# Fitting a helical minibinder to a DUF3168 domain-containing protein

The chemical problem at this site is that greasy and charged groups sit side by side. The target, a DUF3168 domain-containing protein from Hyphomicrobiales, exposes leucine and isoleucine on its strands, with acidic and basic side chains close by. A binder has to cover the nonpolar surface while leaving those charges either paired or in water.

Target sequence: MADSALPLLQAVVALLKAQPDIAALVGPRIYGAAPSKGSAVKYPFMLVTCDSAPFAADSFSGMEHTLRIQAFARESKPGTVLTLRKLAFDAIDRKEINLALPNSQLILAEFDGIATAFPEPDGRTYQSLIEFKVLVN

The starting minibinder, 71 residues long: MSENVRAVAAQFGPGIFERIFRTRLQDVREDIADDGGFTDENRAKKKATFVHIGMTEENADAFIDYLLENL

Co-folded model of the target and the binder:
Amino acid sequence: MADSALPLLQAVVALLKAQPDIAALVGPRIYGAAPSKGSAVKYPFMLVTCDSAPFAADSFSGMEHTLRIQAFARESKPGTVLTLRKLAFDAIDRKEINLALPNSQLILAEFDGIATAFPEPDGRTYQSLIEFKVLVN
Amino acid sequence: MSENVRAVAAQFGPGIFERIFRTRLQDVREDIADDGGFTDENRAKKKATFVHIGMTEENADAFIDYLLENL
Repeated sequence: MADSALPLLQAVVALLKAQPDIAALVGPRIYGAAPSKGSAVKYPFMLVTCDSAPFAADSFSGMEHTLRIQAFARESKPGTVLTLRKLAFDAIDRKEINLALPNSQLILAEFDGIATAFPEPDGRTYQSLIEFKVLVN
Repeated sequence: MSENVRAVAAQFGPGIFERIFRTRLQDVREDIADDGGFTDENRAKKKATFVHIGMTEENADAFIDYLLENL
């Protein structure tokens, strides 16, 4: 069974970078892994991560990914991160045509009902999170 | 259910097929609510997506008809 997690993350990062309204807010700062502690990070930025599990249902097997898109902004209000969250939703939810994976078939990409936004404890940073379920065969 | 739609169900299996069906039924309902009916553009966009996820063009058309019959 092919592990589709890395190809999925790469495809999602590329998709988000291709959105003009996202690029206008974060530039190229869309990453597939959290920045190391102590590194200088420019704001705003986005993270794309996933948790993956083998999908074994019916006569097919593949991977089900819980795809997570986070946005971070150096602001005490949620406007920027909520805008980024909506732009990610619009690009991904039920838009399977926007994502092509090498050697795998993406079958379904849909919002799973988890969307949140909150200020970080430092009082200067706001974060948003949105989740999708993604089936790859 | 037509032979083409049965082929879609066999291609994905009944569990995945049901999940696709429910998600896309909601898509069609939203399109109708937004546009006042199901337009040729709505059909073209749905068909492109269904071919992208692995249906043949003929099966994608039949699946759209099936969604419309089950609103």

All structures and effects on binding here are computed, reflecting how a prediction model judges the interface, and none is measured.

At the start, binder helix 2 supplies most of the contacting residues, reaching from the target's D58 loop across its strands to its R94 and E96. Helix 1 puts F12 against target I107, and helix 3 contributes H52 and I53. Each round applies one or two swaps to the current lead, the best design so far. Residues belong to the binder unless marked as the target's.

## Helices 2 and 3 and their flanking loops

Round 1 pairs R19->E in helix 2 with H52->N in helix 3. The variant's predicted grip on the target is far looser than before. In the starting design, R19 forms salt bridges with target E64 and E110, while H52 hydrogen-bonds to the target backbone at E96 and L99. The variant cannot be placed reliably, and this round alone cannot divide the blame between the swaps.

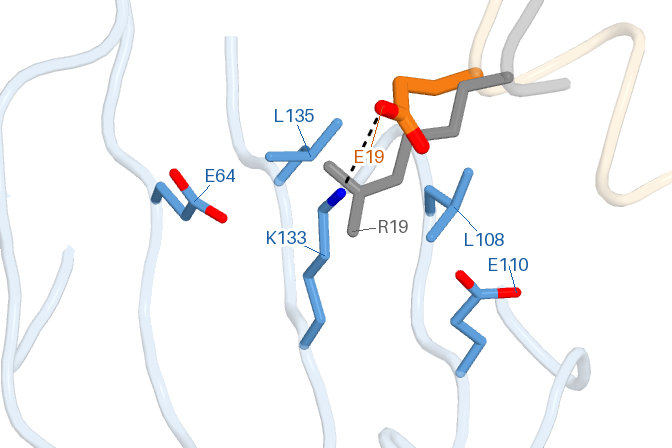
R19->E near target E64, L108, E110, K133 and L135, with the old side chain gray, the new one orange and target residues blue. Here and below, any dashes link polar atoms that lie close in one sampled model; the discussion ignores those that don't recur across predictions.

Round 2 combines A10->M in helix 1 with G54->L in the loop after helix 3. In this binder, the pair sharply reduces modelled binding. M10 only grazes target S59, and L54 leans on target Q105, which glycine hardly reached. Meanwhile I20 loses target I107 and I53 loses target E96. The loop may need glycine's backbone freedom, though that swap is not isolated here.

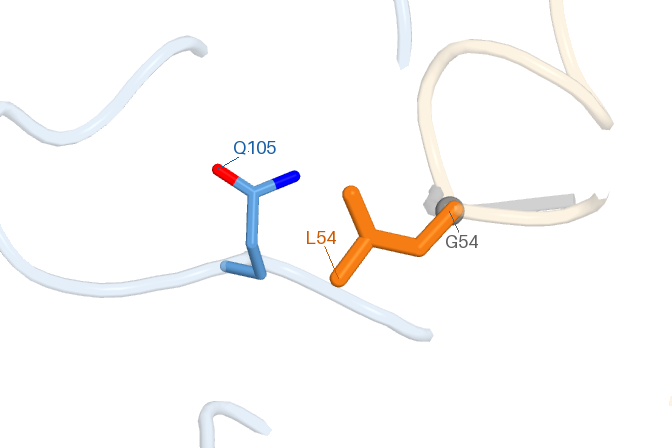
G54->L beside target Q105.

Round 3 alters the binder by I53->K, and its computed grip is greatly loosened. I53 normally rests against target E96 and I107. Lysine might look like a partner for that glutamate, but no dependable binding mode emerges. A likely reason is the cost of stripping water from a charge next to the target's nonpolar I107.

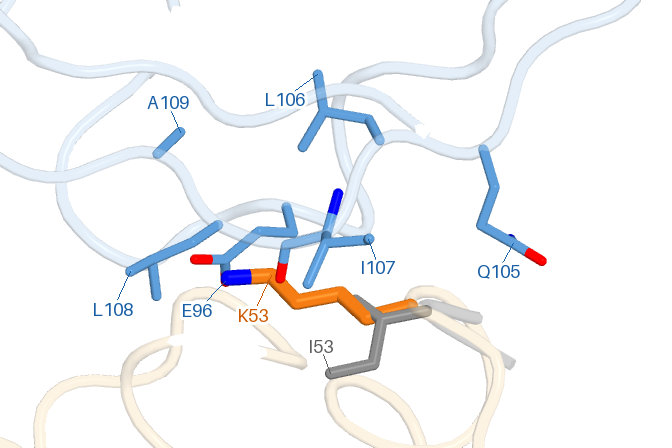
I53->K laid onto the earlier pose, with target E96 and Q105 through A109.

Round 4's variant, T23->Y with G54->H, is predicted to be strongly affinity-lowering. T23, midway along helix 2, touches target R94 and L108 and hydrogen-bonds to target E110. Tyrosine instead bonds to target D93 and the backbone of target F111, while H54 meets target Q105. However, I20 leaves target I107 and H52 loses its backbone bond to target Q105, suggesting that the added bulk disturbs the fit.

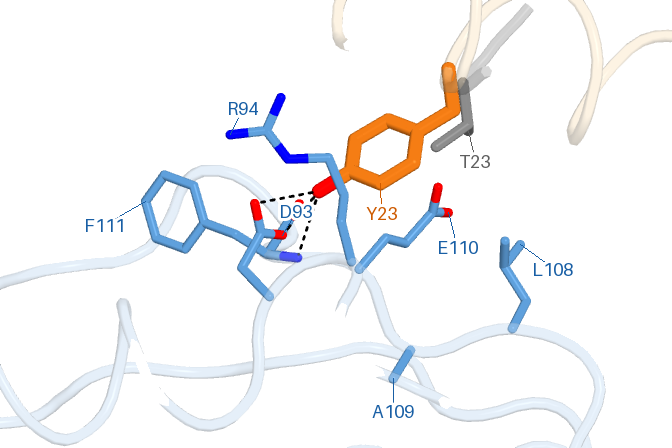
T23->Y among target D93, R94 and L108 through F111.

Round 5 makes G13->H, in the loop before helix 2, and I53->G. Expected affinity afterwards is much reduced. G13 only brushes target D58, whereas I53 covers target E96 and I107. There is no trustworthy structure to inspect, but glycine at 53 removes a nonpolar side chain and could weaken the helix. H13 may also contribute.

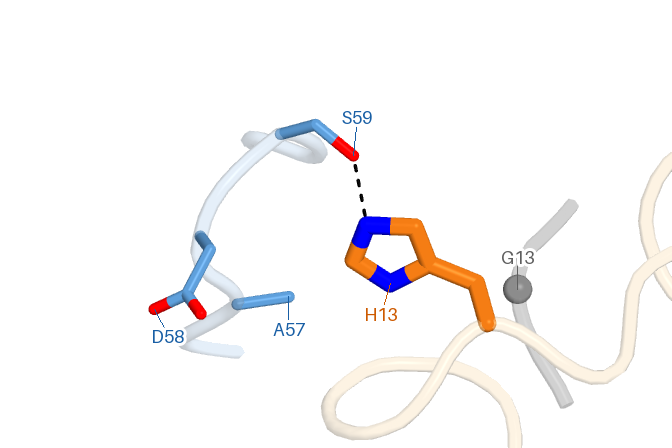
G13->H next to target A57, D58 and S59.

Round 6 tries R24->T in helix 2. This variant's modelled grip is looser than the current lead's. Arginine reaches target E96 to form a salt bridge, while short threonine finds no lasting partner. T23 also loses target L108 and E110, and R19 loses target L135, so a long side chain at 24 probably helps seat the helix.

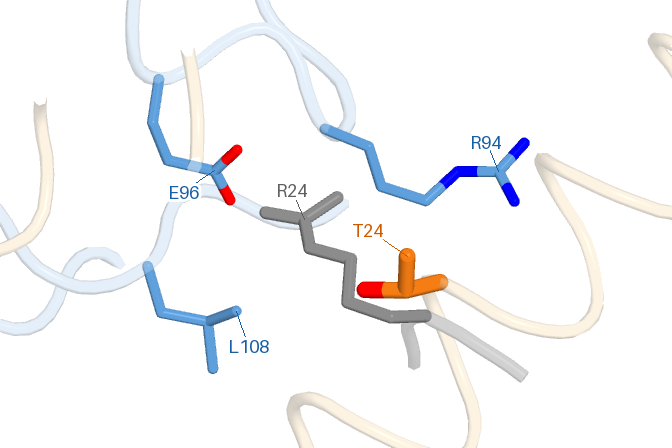
R24->T with target R94, E96 and L108.

In round 7, P14->A at the start of helix 2 leaves predicted binding about the same. Alanine retains little of proline's contact with target D58, and I20 loses target I107, but R24 gains packing and a hydrogen bond to the backbone at target R94. These changes may cancel out, and the swap is not kept.

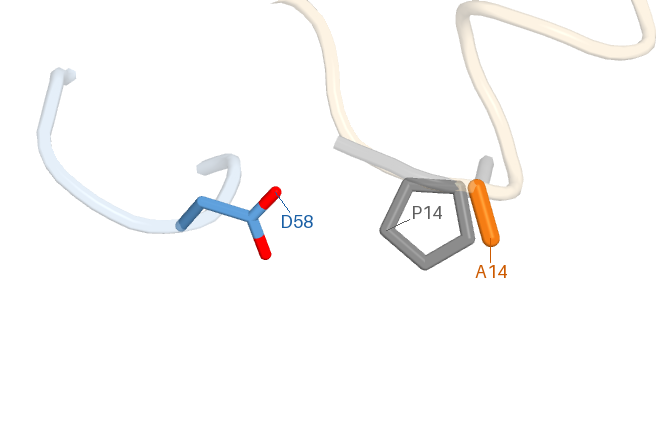
P14->A beside target D58.

Round 8 changes the binder by H52->N alone, and its computed hold is greatly weakened. The histidine bonds to the target backbone at E96 and L99 and nestles against target I97 and A100. Asparagine merely skims target Q105, and the binder shifts, with P14 and G15 letting go of target D58. Apparently a small amide cannot replace the ring's shape and bonding geometry. This swap could by itself account for round 1.

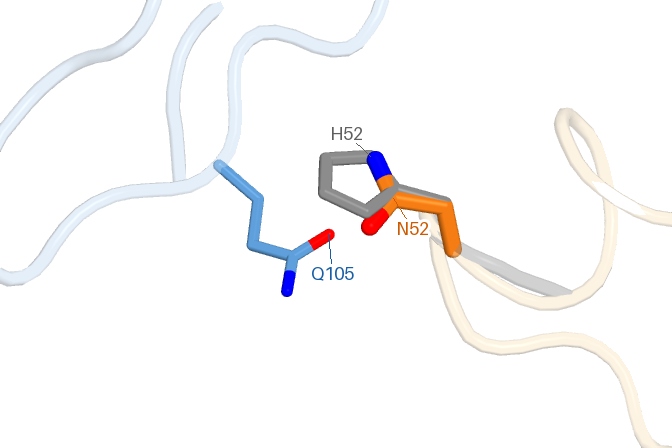
H52->N near target Q105, with the old binder laid onto the new pose.

## The charged face of helix 2 and its helix 3 neighbours

Round 9's variant, D27->R, comes out as affinity-enhancing in the prediction and becomes the current lead. D27 pairs with target R94. Arginine still lies against that residue, despite the like charge, and bridges to target E96 and E110. R24 gains a hydrogen bond to the backbone of target I107, while R19 and T23 give up target E110. Reaching the target's glutamates seems to outweigh the repulsion.

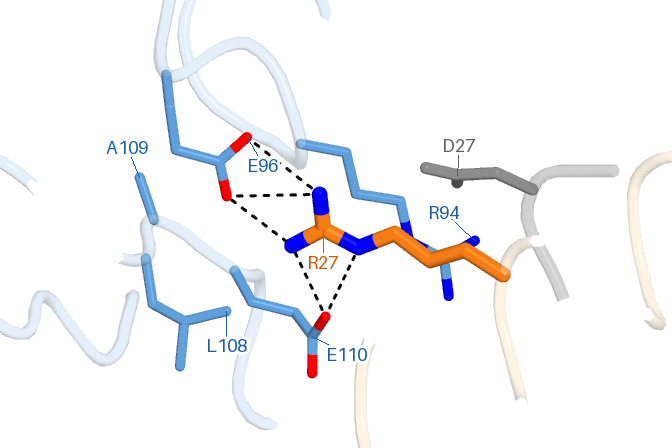
D27->R among target R94, E96, L108, A109 and E110.

Round 10 brings R19->W and T23->I, after which predicted affinity is far lower. Tryptophan spreads over target F55, L108, K133 and L135 but forfeits the salt bridge to target E64. Isoleucine touches target L108, just as threonine does in the current lead. The extra nonpolar cover may leave nearby target charges shielded from water without a partner.

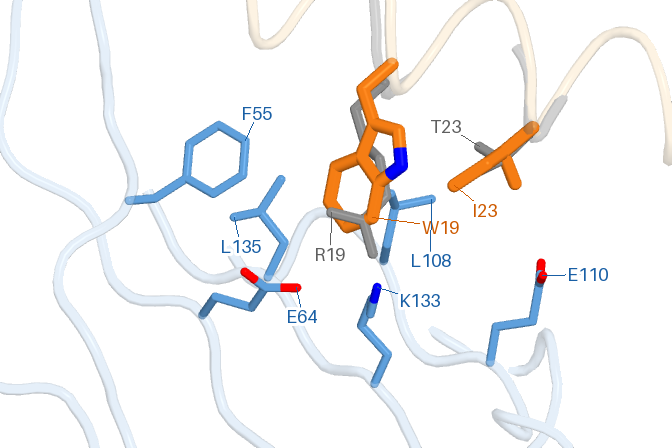
R19->W and T23->I with target F55, E64, L108, E110, K133 and L135.

Round 11 combines H52->S and I53->M. The variant's expected grip is much looser than before, and it has no credible docked arrangement. Serine is probably too short to reproduce histidine's bonds to the target backbone or its fit against target I97 and A100. Methionine keeps position 53 nonpolar, and its own effect cannot be separated here.

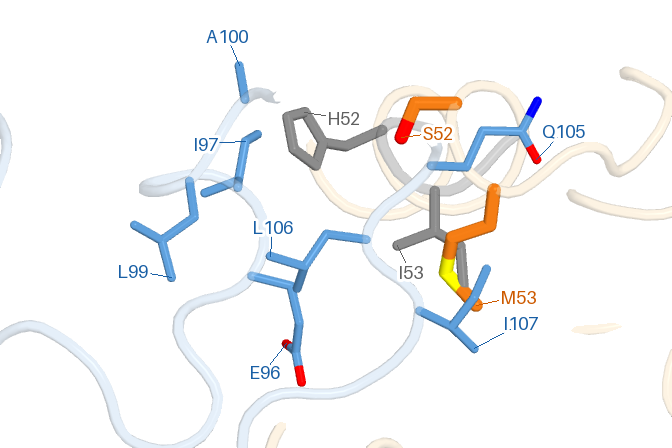
H52->S and I53->M with target E96, I97, L99, A100 and Q105 through I107.

In round 12, A9->R in helix 1 together with R27->S reduces computed binding. Position 9 has no stable contact either way. Serine still touches target R94, but the bridges to target E96 and E110 disappear, as does R24's bond to the backbone of target I107. R19 and T23 recover target E110, apparently without making up the difference. The contacts point to position 27 as the likelier cause.

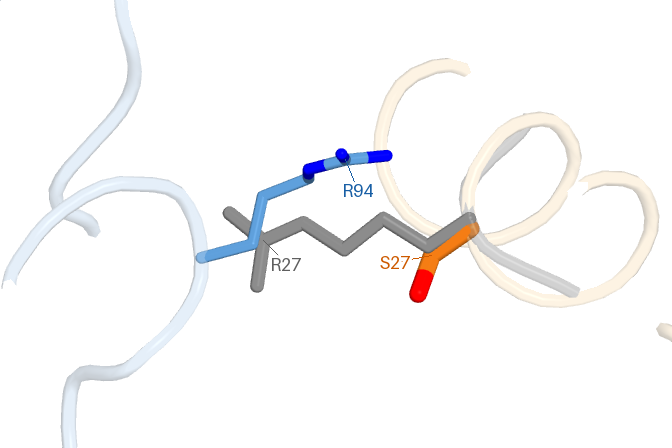
R27->S beside target R94, with the old binder laid onto the new pose.

Round 13 alters helix 2 by R19->E and Q26->R. The modelled grip is tightened, and both swaps join R27 in the current lead. Position 19 trades target E64 and L108 for a salt bridge to target K133 and contact with target F55 and L135. Position 26, previously unengaged, now pairs with target E110, although it is near the positive target R94.

The swaps share the credit. Still, R19->E also appears in round 1, which shows why a swap should not be dismissed on the result of one pairing.

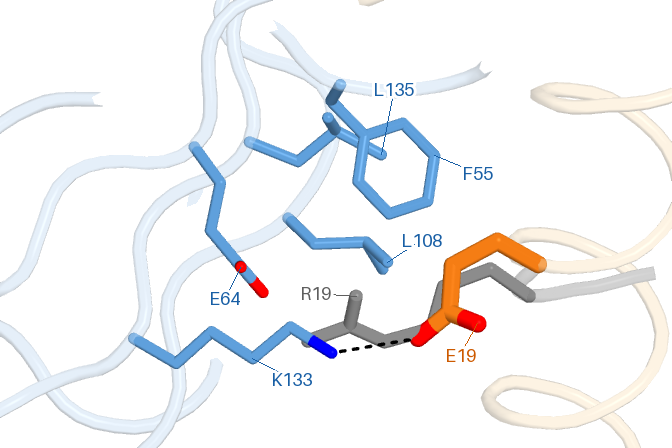
R19->E among target F55, E64, L108, K133 and L135.

## Around the target's E96 helix and I107 strand

Round 14's variant, A48->V with H52->E, is computed to be severely affinity-lowering. A48, in helix 3, makes only glancing contact with target I97, and the variant's placement is too uncertain to show what valine does. A charged glutamate at 52 cannot donate hydrogen bonds to backbone carbonyls and would sit near target E96, which makes it the more plausible culprit.

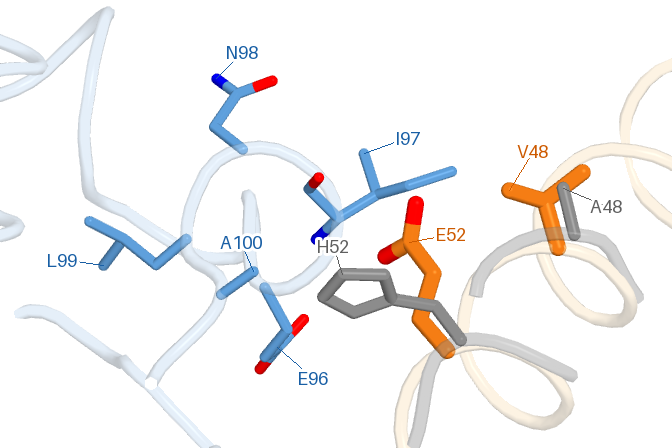
H52->E and A48->V laid onto the earlier pose, with target E96 through A100.

Round 15 tests G54->Y alone. Predicted affinity falls steeply, and no convincing complex is found. Glycine scarcely meets target Q105, so lost contacts do not explain this. Taken with the leucine and histidine variants, the result suggests that the loop needs a conformation, or a clearance, that bulky residues cannot provide.

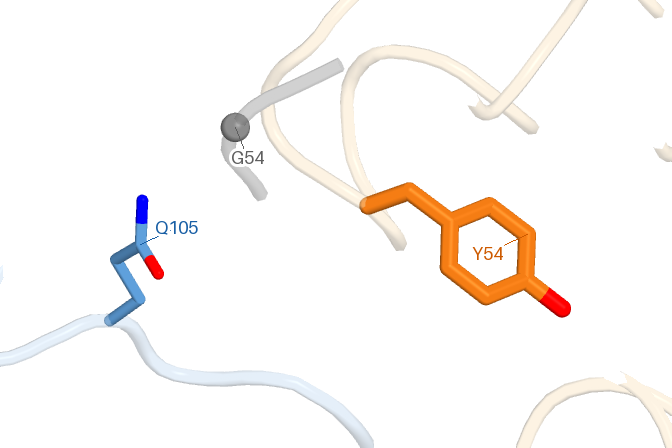
G54->Y laid onto the earlier pose, beside target Q105.

Round 16 pairs R24->Y with I53->M. The variant's predicted grip is tighter, and both swaps are carried forward. Tyrosine replaces the salt bridge to target E96 with a hydrogen bond and preserves the bond to the backbone of target I107. Methionine stays against target I107, though position 53 loses a backbone bond to target Q105, and I16 now reaches target I107 too.

Neither swap is isolated, but comparison with threonine in round 6 suggests that reach and hydrogen bonding matter more at 24 than charge.

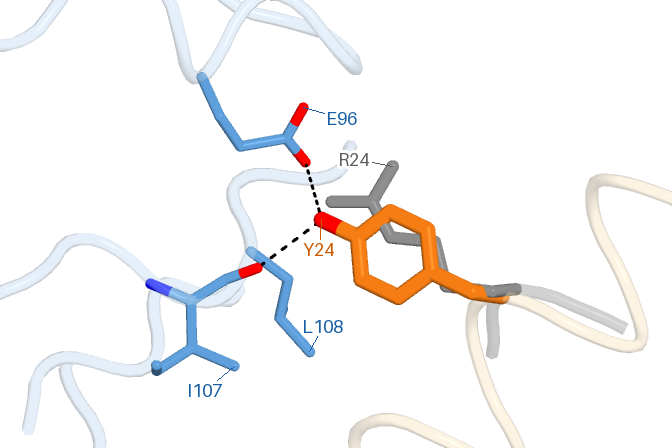
R24->Y with target E96, I107 and L108.

## From the target's D58 loop across to binder helix 3

In round 17, G15->N near the start of helix 2 does not appreciably alter modelled binding. Glycine bonds to target D58 through its backbone, while asparagine also bonds to that residue and adds packing against target A56 and D58. The added contact brings no evident gain, so the current lead keeps glycine.

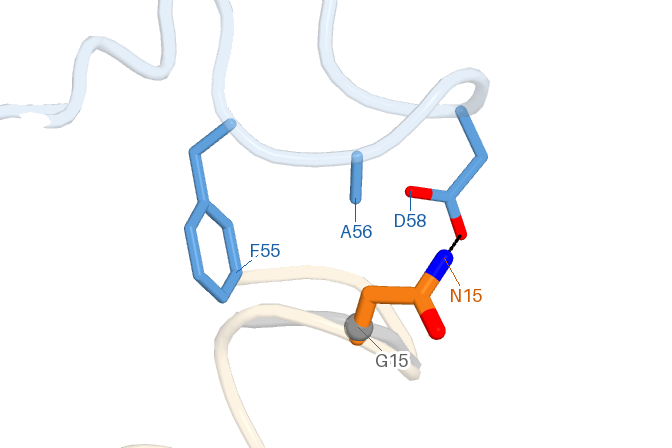
G15->N with target F55, A56 and D58.

Round 18 applies E19->R and R27->D, restoring the starting residues at both positions. The computed grip is loosened. R19 again bridges to target E64 and E110, and D27 to target R94, but the pairings of E19 with target K133 and of R27 with target E96 and E110 are gone. I16 and I20 also lose target I107. Both arrangements offer salt bridges, so the difference may lie in how well each seats the nonpolar residues.

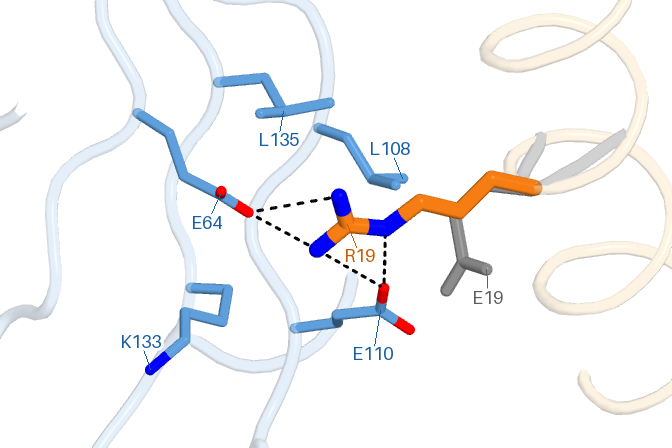
E19->R with target E64, L108, E110, K133 and L135, the old binder laid onto the new pose.

Round 19's variant, H52->M, is predicted to be affinity-lowering. Methionine lies against target E96 and I97 but makes none of histidine's hydrogen bonds to the target backbone, and Y24 loses its bond to target E96. Filling the space seems to do only part of histidine's job.

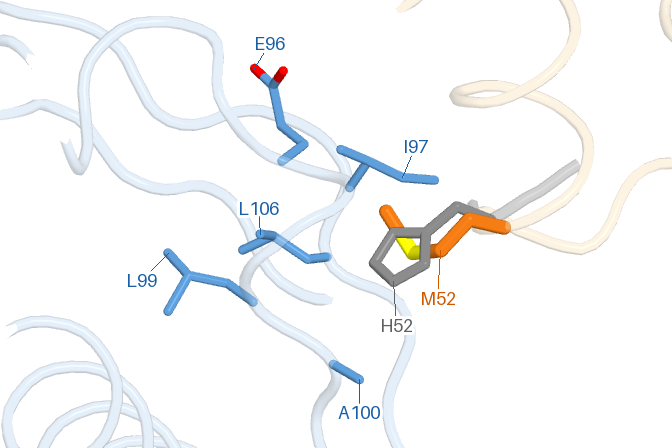
H52->M among target E96, I97, L99, A100 and L106.

## The interface as a whole

The best design overall is the one from round 16, carrying R19->E, R24->Y, Q26->R, D27->R and I53->M. It is predicted to bind far better than the start, with a confidently modelled interface.

Final sequence: MSENVRAVAAQFGPGIFEEIFRTYLRRVREDIADDGGFTDENRAKKKATFVHMGMTEENADAFIDYLLENL

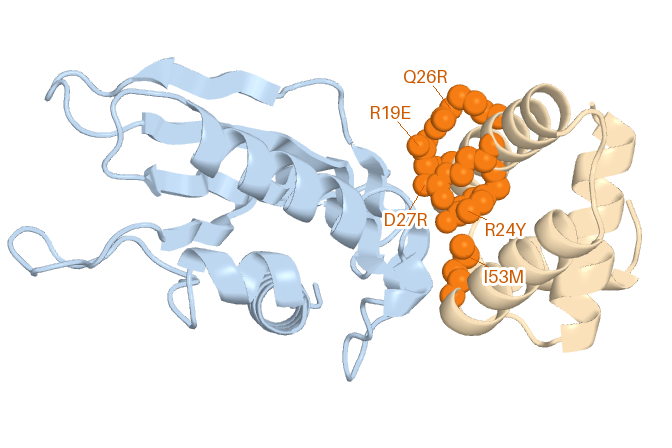
The final complex, with the target pale blue, the binder pale orange and side chains that differ from the start as orange spheres.

The predictions favor a nonpolar centre, with F12, I16, I20 and M53 gathered around target I107 and a small threonine at 23 against target L108. Beside it, they favor histidine at 52, which combines packing with hydrogen bonds to the target backbone, and a long hydrogen-bonding residue such as tyrosine at 24, able to reach target E96 and the backbone of target I107.

Along helix 2, the preferred charge pattern is arginine at 27 for target E96 and E110, plus the combination of E19 for target K133 and R26 for target E110. Positions 14 and 15 tolerate the modest swaps tried. On these predictions, avoid replacing H52, putting lysine or glycine at 53, adding bulk at G54, shortening 24 or 27, or making 19 and 23 hydrophobic together.